# Fitting an antibody to an SLH domain

How does an antibody grip a surface that mixes greasy helices, exposed loops and charged arginines? Nonpolar groups need close packing, while any charge taken out of water needs a new partner. That is the problem posed by this target, an SLH domain-containing protein from Eubacteriales. All structures and binding outcomes here are computed, not measured.

Target sequence: MTRGMVVTVIARLAGENTDGGANWYDKGCAWAVANGVSDGTDPNGSITREQLAAMLYRYCGSPAASGGLSTYADAASVSAFASDAMQWCVNNGIINGMDGLLNPQGQATRAQVSAMFARYIRMAAAK

Starting antibody Fv: VH: EVQLVQSGAEVKKPGASVKVSCKASGYTFKYYYMHWVRQAPGQGLEWIGYIFPILGETTYRRKFQGRVTMTADTSTSTVYMELSSLRSEDTAVYYCARDDDDSDSGATILYWGQGTLVTVSS VL: DVQVTQSPSSLSASVGDRVTITCRSSQSLSLSNVNNYLSWYLHKPGKAPQLLIYENSKRASGVPDRFSGSGSGTDFTLTISSLQPEDFATYYCQQYLTSSLTFGQGTKVEIK

Folding the sequences together gives this model.
């Protein structure tokens, strides 16, 4: 799953019409930059799990995050830019881990991306 | 609860097309990939492809590329799989299926439709 | 395409037997020491397939303890520790490392 696909999903979740543009990702990326979700770069690059967490976190206004990573054996591998986002995703059940690992810099598979969005939607609907 | 309800059995002649529907309920439809898998008589399970409804993004197994089209209607929470240029070896039970979302590991298909028998005979 | 091949193609067994089924992949399904991108399914005629094992070793909800998965890399094993009457079925391994999913050809477990 590419970064351009992810910002397009977030833009459509926000109610934006992303159809058109010179490239299919143009409107999603422009929306993401305008809203502080992404820098709009590398739209054909594969997204990592922590990059996806960071984009969702920023979309939600970068809410206060606290702890929750210490039970994961690879917590130290989370990049500094993604620390709060990963805490927030774990605290809200958006990321559940795999055998006690977060795998933050791993490429997110299409199924992992869809699961994180579905979990976010369920969490948001419950509030 | 998650439910996937498929359209009824079809009988087709060689060279025709078939379109099978899969109506989903009990979850946020457009945020989950939907797979199609078939089983021909005396054969194993065969993955055909998937669609991501919110993007309309599809991936098809190379064997089916050019003969299969998957579409989604988010207003009715329904996925369609159309297979063209039918042959007798396309006789199979066709399943729609959705991934489990409790694991961060990915495509562990947990929820299956009841299956649709497609028979291709002259 | 990642190929997965099961062995044996079929077997005959009695209730109470220990059964093992192997699955071999054309490339490693393990990324790091954590990600084993392999699932096992049970399939009976006239019914939808049923997920048994995911991530090679985790039982799906409601799956009895007699089912276990093991292995890593390219070689995986499903074990049924004590075969029950409801376990006579065809079993499939399935890789999900790549976007193009692949099932094994199946192993039919028949009553002796």
């Amino acid at each position: 799953m590419t970064r351009g696909m992810v910002v397009t999903v977030i833009a459509r979740l926000a109610g934006e019409n992303t159809d058109g543009g010179a490239n299919w990702y143009d409107k999603g990326c422009a929306w993401a930059v305008a809203n502080g979700v992404s820098d709009g770069t590398d739209p054909n690059g594969s997204i990592t799990r922590e990059q996806l967490a960071a984009m969702l976190y920023r979309y939600c206004g970068s809410p206060a995050a606290s702890g929750g990573l210490s039970t994961y054996a690879d917590a130290a591998s989370v990049s500094a830019f993604a620390s709060d986002a990963m805490q927030w995703c774990v605290n809200n059940g958006i990321i559940n881990g795999m055998d006690g690992l977060l795998n933050p810099q791993g490429q997110a598979t299409r199924a992992q991306v869809s699961a994180m969005f579905a979990r976010y939607i369920r969490m948001a609907a419950a509030k | 609860e998650v439910q996937l309800v498929q359209s009824g059995a079809e009988v087709k002649k060689p060279g025709a097309s078939v379109k099978v529907s899969c109506k989903a309920s009990g979850y946020t439809f457009k945020y989950y990939y939907m797979h199609w898998v078939r089983q021909a008589p005396g054969q194993g399970l065969e993955w055909i492809g998937y669609i991501f409804p919110i993007l309309g993004e599809t991936t098809y197994r190379r064997k089916f590329q050019g003969r299969v089209t998957m579409t989604a209607d988010t207003s009715t929470s329904t996925v369609y799989m159309e297979l063209s240029s039918l042959r007798s070896e396309d006789t199979a039970v066709y399943y729609c299926a959705r991934d489990d979302d409790d694991s961060d590991s990915g495509a562990t298909i947990l929820y299956w439709g009841q299956g649709t028998l497609v028979t291709v005979s002259s | 395409d990642v190929q997965v091949t099961q062995s044996p193609s079929s077997l005959s067994a009695s209730v109470g037997d220990r059964v093992t089924i192997t699955c071999r992949s054309s490339q490693s399904l393990s990324l790091s020491n954590v990600n084993n991108y392999l699932s096992w399914y049970l399939h009976k005629p006239g019914k939808a397939p049923q997920l048994l094992i995911y991530e090679n070793s985790k039982r799906a909800s409601g799956v009895p303890d007699r089912f276990s998965g093991s292995g890593s890399g390219t070689d995986f094993t499903l074990t049924i520790s004590s075969l029950q009457p409801e376990d006579f079925a065809t079993y499939y391994c399935q890789q999900y490392l790549t976007s193009s999913l692949t099932f094994g050809q199946g192993t039919k477990v028949e009553i002796k």

Numbering is sequential along each chain. Antibody residues are marked heavy or light, and all others belong to the target. Each step is compared with the reference, the best design so far.

## The heavy-chain loops around Arg110 and Arg119

What do heavy A107E and light T98N do to the starting design? Predicted affinity is much lower, so neither is kept. In CDR-H3, heavy Ala107 only grazes Arg110 and Ala111. The glutamate rests on Ala111 without pairing with the arginine, which bridges to heavy Glu57 instead. Light position 98 has no lasting contact either way. An unpaired charge at the interface may be the cost.

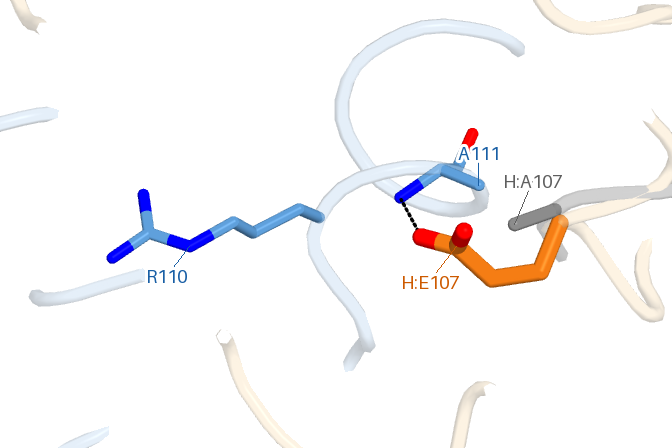
Heavy A107E beside Arg110 and Ala111, with the old side chain gray, the new one orange and target residues blue. These views use one predicted model apiece and draw its polar contacts as dashes; the text goes by what most predictions agree on, which may be fewer bonds.

How about heavy Y32D, heavy D104F and light E55L? The set is predicted to be severely damaging and is dropped. In the reference, heavy Asp104 forms salt bridges with Arg49 and Arg119 and hydrogen-bonds to the backbone of Asn96 and Gly97. Heavy Tyr32 meets Ala118 and Arg122, while light Glu55 sits near the like-charged Asp99. The variant cannot be placed reliably, but a phenyl ring could not reproduce the aspartate's polar network.

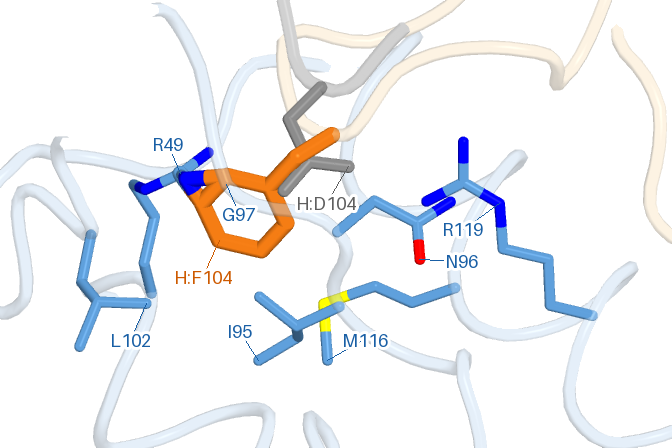
Heavy D104F among target Arg49, Asn96, Gly97 and Arg119.

Can the antibody take heavy Y33F with heavy E57K? Predicted affinity is lower, and the reference stands. Heavy position 33 still lies against Arg110 and Ser114, and heavy position 57 against Met5. The contacts explain little, though a lysine near Arg110 could bring repulsion.

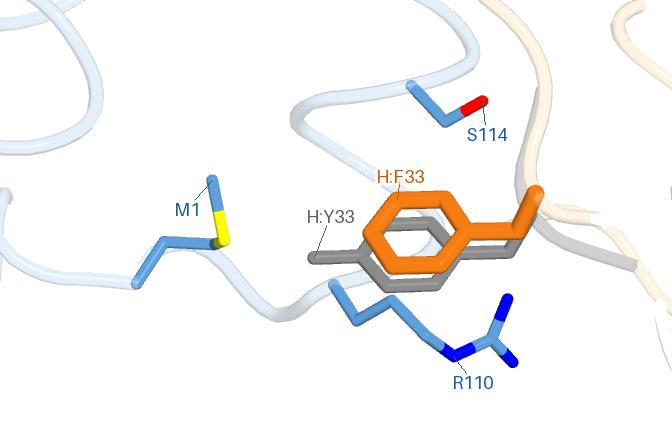
Heavy Y33F with target Met1, Arg110 and Ser114.

What follows from heavy Y50N and heavy S103D? The pair is predicted to be damaging and is set aside. Heavy Ser103 hydrogen-bonds to Arg119 through its backbone, whereas the aspartate makes a salt bridge there and adds bonds to Asn96 and Gln112. In CDR-H2, however, heavy Asn50 hardly reaches Arg110, which the tyrosine both leans on and hydrogen-bonds to. That loss, with reduced packing elsewhere, may outweigh the gains.

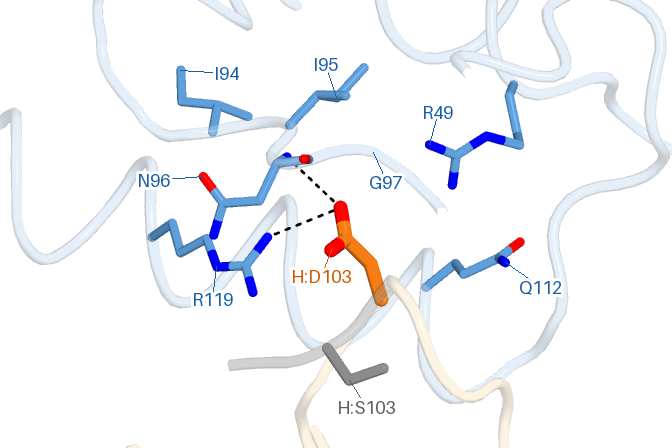
Heavy S103D near target Asn96, Gln112 and Arg119.

Where do heavy Y32W, heavy S103V and light K58N lead? To far lower predicted affinity, so the reference stays. The tryptophan in CDR-H1 extends its contact from Ala118 to Ser114 and Ala115. But heavy Val103 loses the backbone bond to Arg119, and light Asn58 gives up the salt bridge to Asp99. Broader packing apparently fails to compensate.

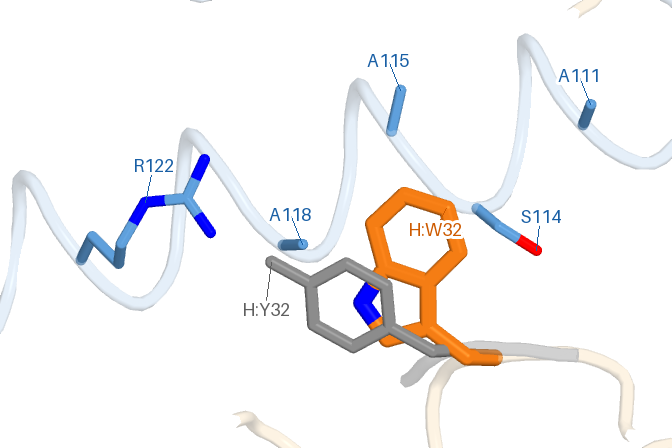
Heavy Y32W alongside target Ser114, Ala115, Ala118 and Arg122.

And heavy T28M, heavy Y33E and heavy D101Y? Together they are predicted to be very damaging, and none is retained. Heavy position 28 still touches Ile121, and heavy Glu33 gains a salt bridge to Arg110 and a hydrogen bond to Ser114. Heavy Tyr101 covers more helix than the aspartate but cannot keep its salt bridge with Arg122. Light Lys58 also parts from Asp99. The lost ion pairs are plausible causes, though no edit is isolated.

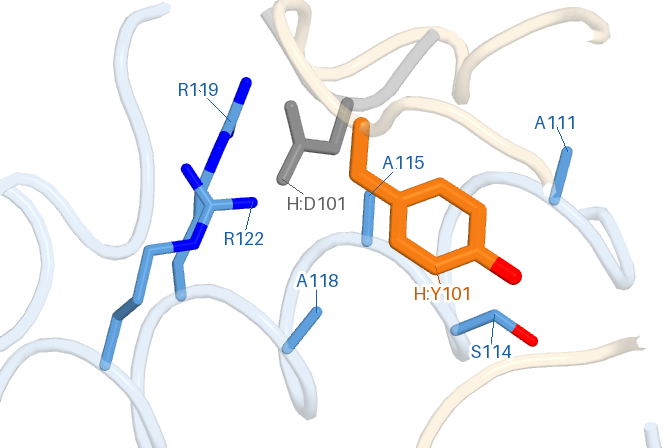
Heavy D101Y with target Ser114, Ala115, Ala118, Arg119 and Arg122.

What if heavy D101A accompanies heavy D104E? Predicted affinity comes out lower, so both aspartates stay. Heavy Ala101 keeps only the contact with Ala115, while heavy Asp102 takes over the bonds to Arg119 and Arg122. Heavy Glu104 still bridges Arg49 and Arg119 but loses the hydrogen bonds to Gly97 and Gln112. Precise placement may matter here as well as charge.

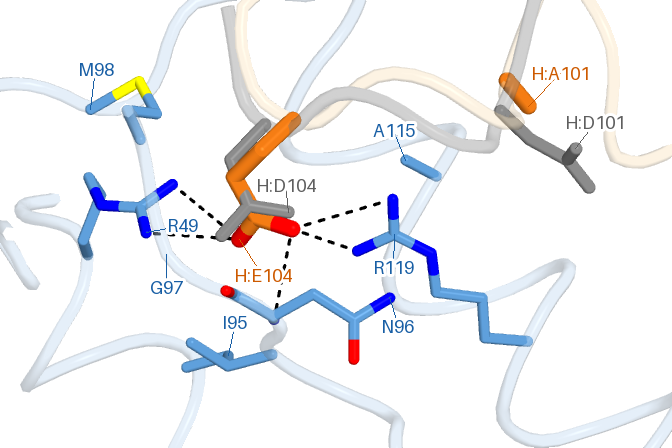
Heavy D104E and heavy D101A near target Arg49, Asn96, Gly97, Ala115 and Arg119.

How do heavy Y50W, heavy D102G and heavy S105Y fare? They are discarded, with predicted affinity much lower. The first edit removes the hydroxyl that bonds to Arg110. Heavy Asp102 and heavy Ser105 only skim the target, near Arg119 and Met98 respectively. Added bulk or a looser loop could be responsible, but the new binding geometry is too uncertain to say.

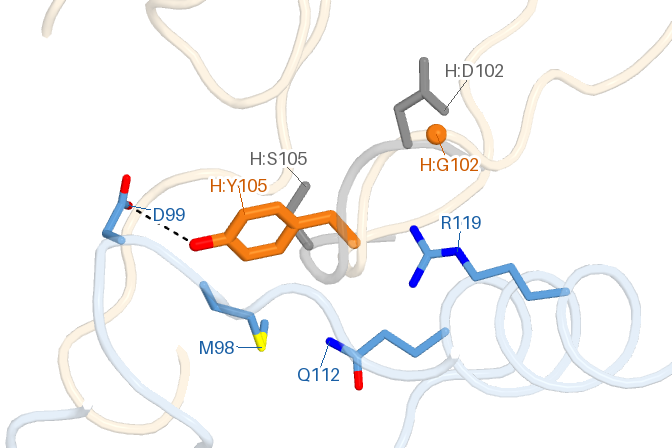
Heavy S105Y and heavy D102G with target Met98, Asp99, Gln112 and Arg119.

## The nonpolar helix faces and CDR-L1

What is the effect of heavy I54A plus light N35S? It is predicted to be strongly damaging, and the reference is unchanged. Heavy Ile54 sits on Val9 and bonds through its backbone to Arg12, while light Asn35 merely brushes Met98 and Asn103. No dependable arrangement emerges for the variant, so lost hydrophobic cover on Val9 is only a possible explanation.

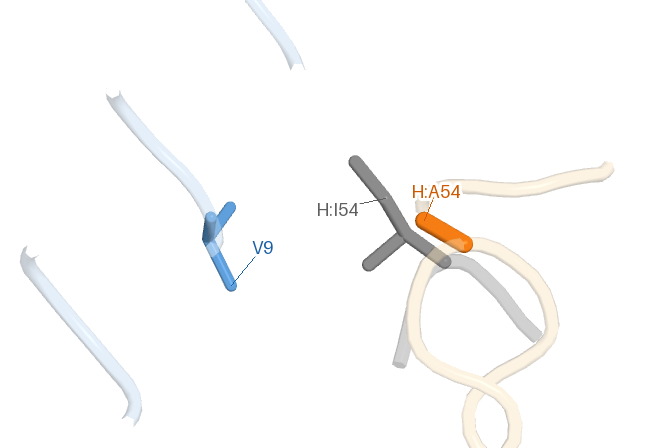
Heavy I54A by target Val9, with the variant superimposed on the earlier design's pose.

Do heavy L55I and light V34T make a difference? Yes, predicted affinity is far lower, and both are rejected. Heavy Leu55 spans Met5, Thr8 and Val9, whereas its isomer touches Met5 and Arg12. Light Thr34 keeps the valine's contact with Asp99 but loses Leu101. Backbone bonds from CDR-H3 to Arg119 also disappear. The first helix may be sensitive to where a side chain branches.

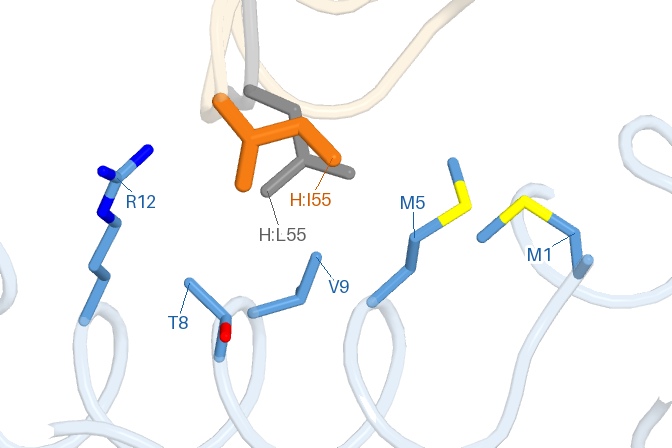
Heavy L55I against target Met5, Thr8, Val9 and Arg12.

What comes of heavy Y31V with heavy S105T? This step is predicted to be advantageous and becomes the reference. Heavy Tyr31 rests on Ile121, but the smaller valine also reaches Phe117 and Ala118, and its backbone bonds to Ser114. Heavy Thr105 settles onto Met98, which the serine only grazes, and heavy Ile54 picks up Leu13. Either edit could contribute to the apparently closer fit.

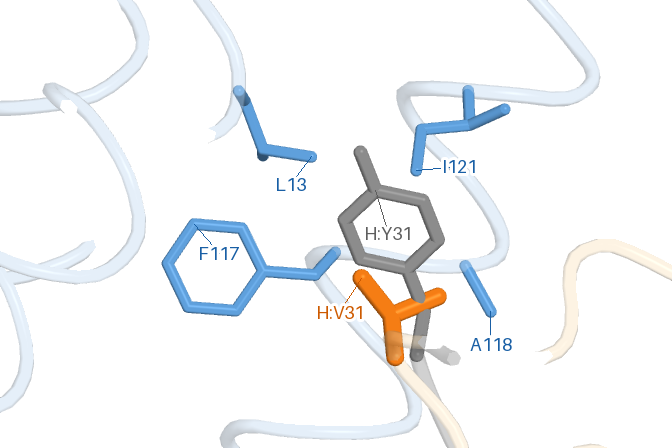
Heavy Y31V among target Leu13, Phe117, Ala118 and Ile121.

How does this design respond to heavy Y32R and light N35P? The edits are predicted to be tolerated, with essentially no change, and are not carried forward. Heavy Arg32 stays on Ala118 but lacks the tyrosine's hydrogen bond to Arg122, suggesting that bond is dispensable. Light position 35 remains at the fringe, near Asp99.

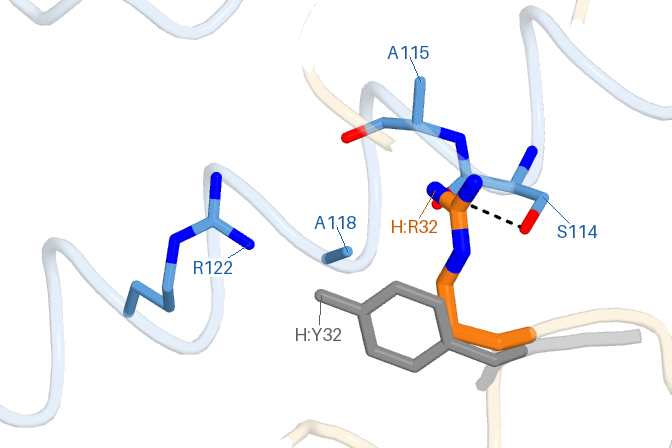
Heavy Y32R beside target Ser114, Ala115, Ala118 and Arg122.

## The Met98 loop and Ala111

What about heavy D104W and light N35Y? Predicted affinity is lower, so the reference holds. Light Tyr35 turns a marginal position into a hydrogen bond with Asn103. Heavy Trp104 lies against Arg49, Gly97, Met98 and Leu102, but forfeits the salt bridges to Arg49 and Arg119 and the bonds to Asn96 and Gly97. A ring seems a poor substitute for that carboxylate.

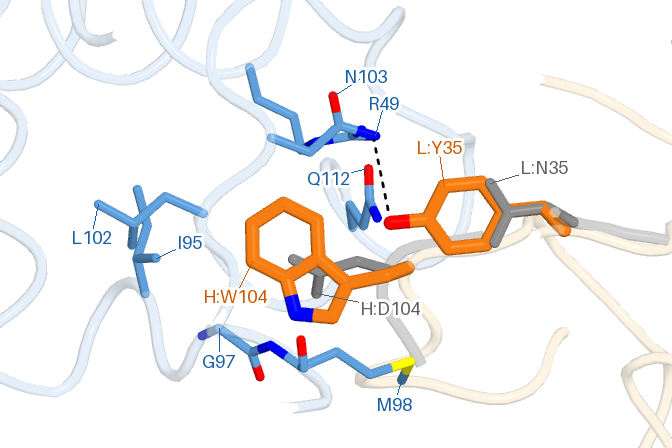
Heavy D104W and light N35Y near target Arg49, Gly97, Met98 and Asn103, with the old binder superimposed on the new pose.

What happens with heavy A107W, light L31S and light V34I? Predicted affinity is higher, and all three enter the reference. Heavy Trp107 lies across Arg110 and Ala111, where alanine makes scant contact. Unlike the earlier glutamate, it offers a broad, uncharged face, which may suit this spot. Light Ile34 packs against Met98 and Asn103, where the reference's valine only skirts the loop. Light position 31 has no persistent contact before or after, and the credit cannot be divided.

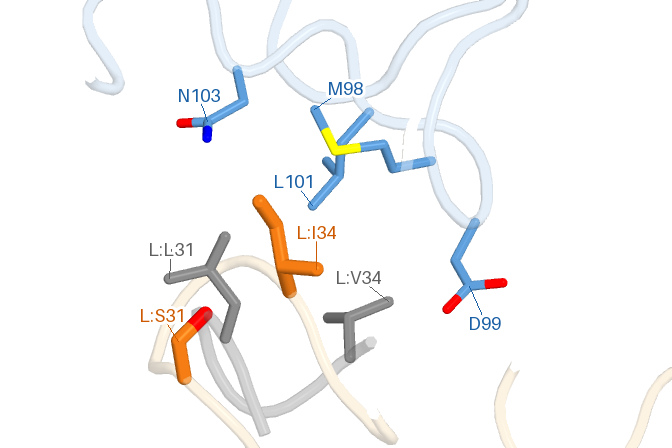
Light V34I and light L31S with target Met98, Asp99, Leu101 and Asn103.

Where do heavy D102T and heavy G106M take the design? They are predicted to be advantageous and are kept. Old and new residues alike hardly touch the target, near Arg119 and Ala111 respectively, so direct contacts do not explain the gain. Elsewhere, light Tyr37 gains a hydrogen bond to Asp99 and light Tyr96 meets Thr109, while heavy Ser103 releases Arg119. A reshaped CDR-H3 may let the light chain sit closer.

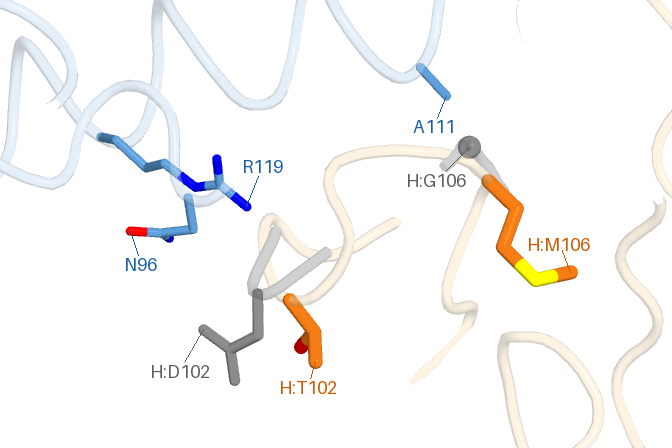
Heavy D102T and heavy G106M near target Asn96, Ala111 and Arg119.

## What the target asks for

The best design combines heavy Y31V, D102T, S105T, G106M and A107W with light L31S and V34I. Its predicted affinity is much higher than the start's, and its interface is modelled with confidence.

Final sequence: VH: EVQLVQSGAEVKKPGASVKVSCKASGYTFKVYYMHWVRQAPGQGLEWIGYIFPILGETTYRRKFQGRVTMTADTSTSTVYMELSSLRSEDTAVYYCARDDDTSDTMWTILYWGQGTLVTVSS VL: DVQVTQSPSSLSASVGDRVTITCRSSQSLSSSNINNYLSWYLHKPGKAPQLLIYENSKRASGVPDRFSGSGSGTDFTLTISSLQPEDFATYYCQQYLTSSLTFGQGTKVEIK

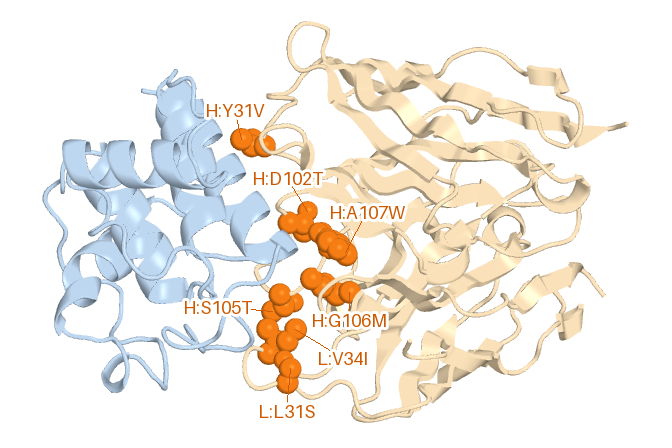
The final complex, with the target pale blue, the binder pale orange and side chains that differ from the start as orange spheres.

Because edits come in groups, preferences at single positions are inferences. The predictions favor short acids facing the arginines: heavy Asp104 between Arg49 and Arg119, and heavy Asp101 at Arg122. Around Arg110 they favor the rings of heavy Tyr33, heavy Tyr50 and heavy Trp107, supported by the charge of heavy Glu57.

On nonpolar surfaces they favor well-fitted branched side chains: heavy Ile54 and heavy Leu55 on the first helix, heavy Val31 by Ala118 and Ile121, and heavy Thr105 and light Ile34 on Met98. They argue against trading the anchoring aspartates for aromatic bulk, reversing the charge at heavy position 57, and shrinking or reshaping the hydrophobic tip of CDR-H2.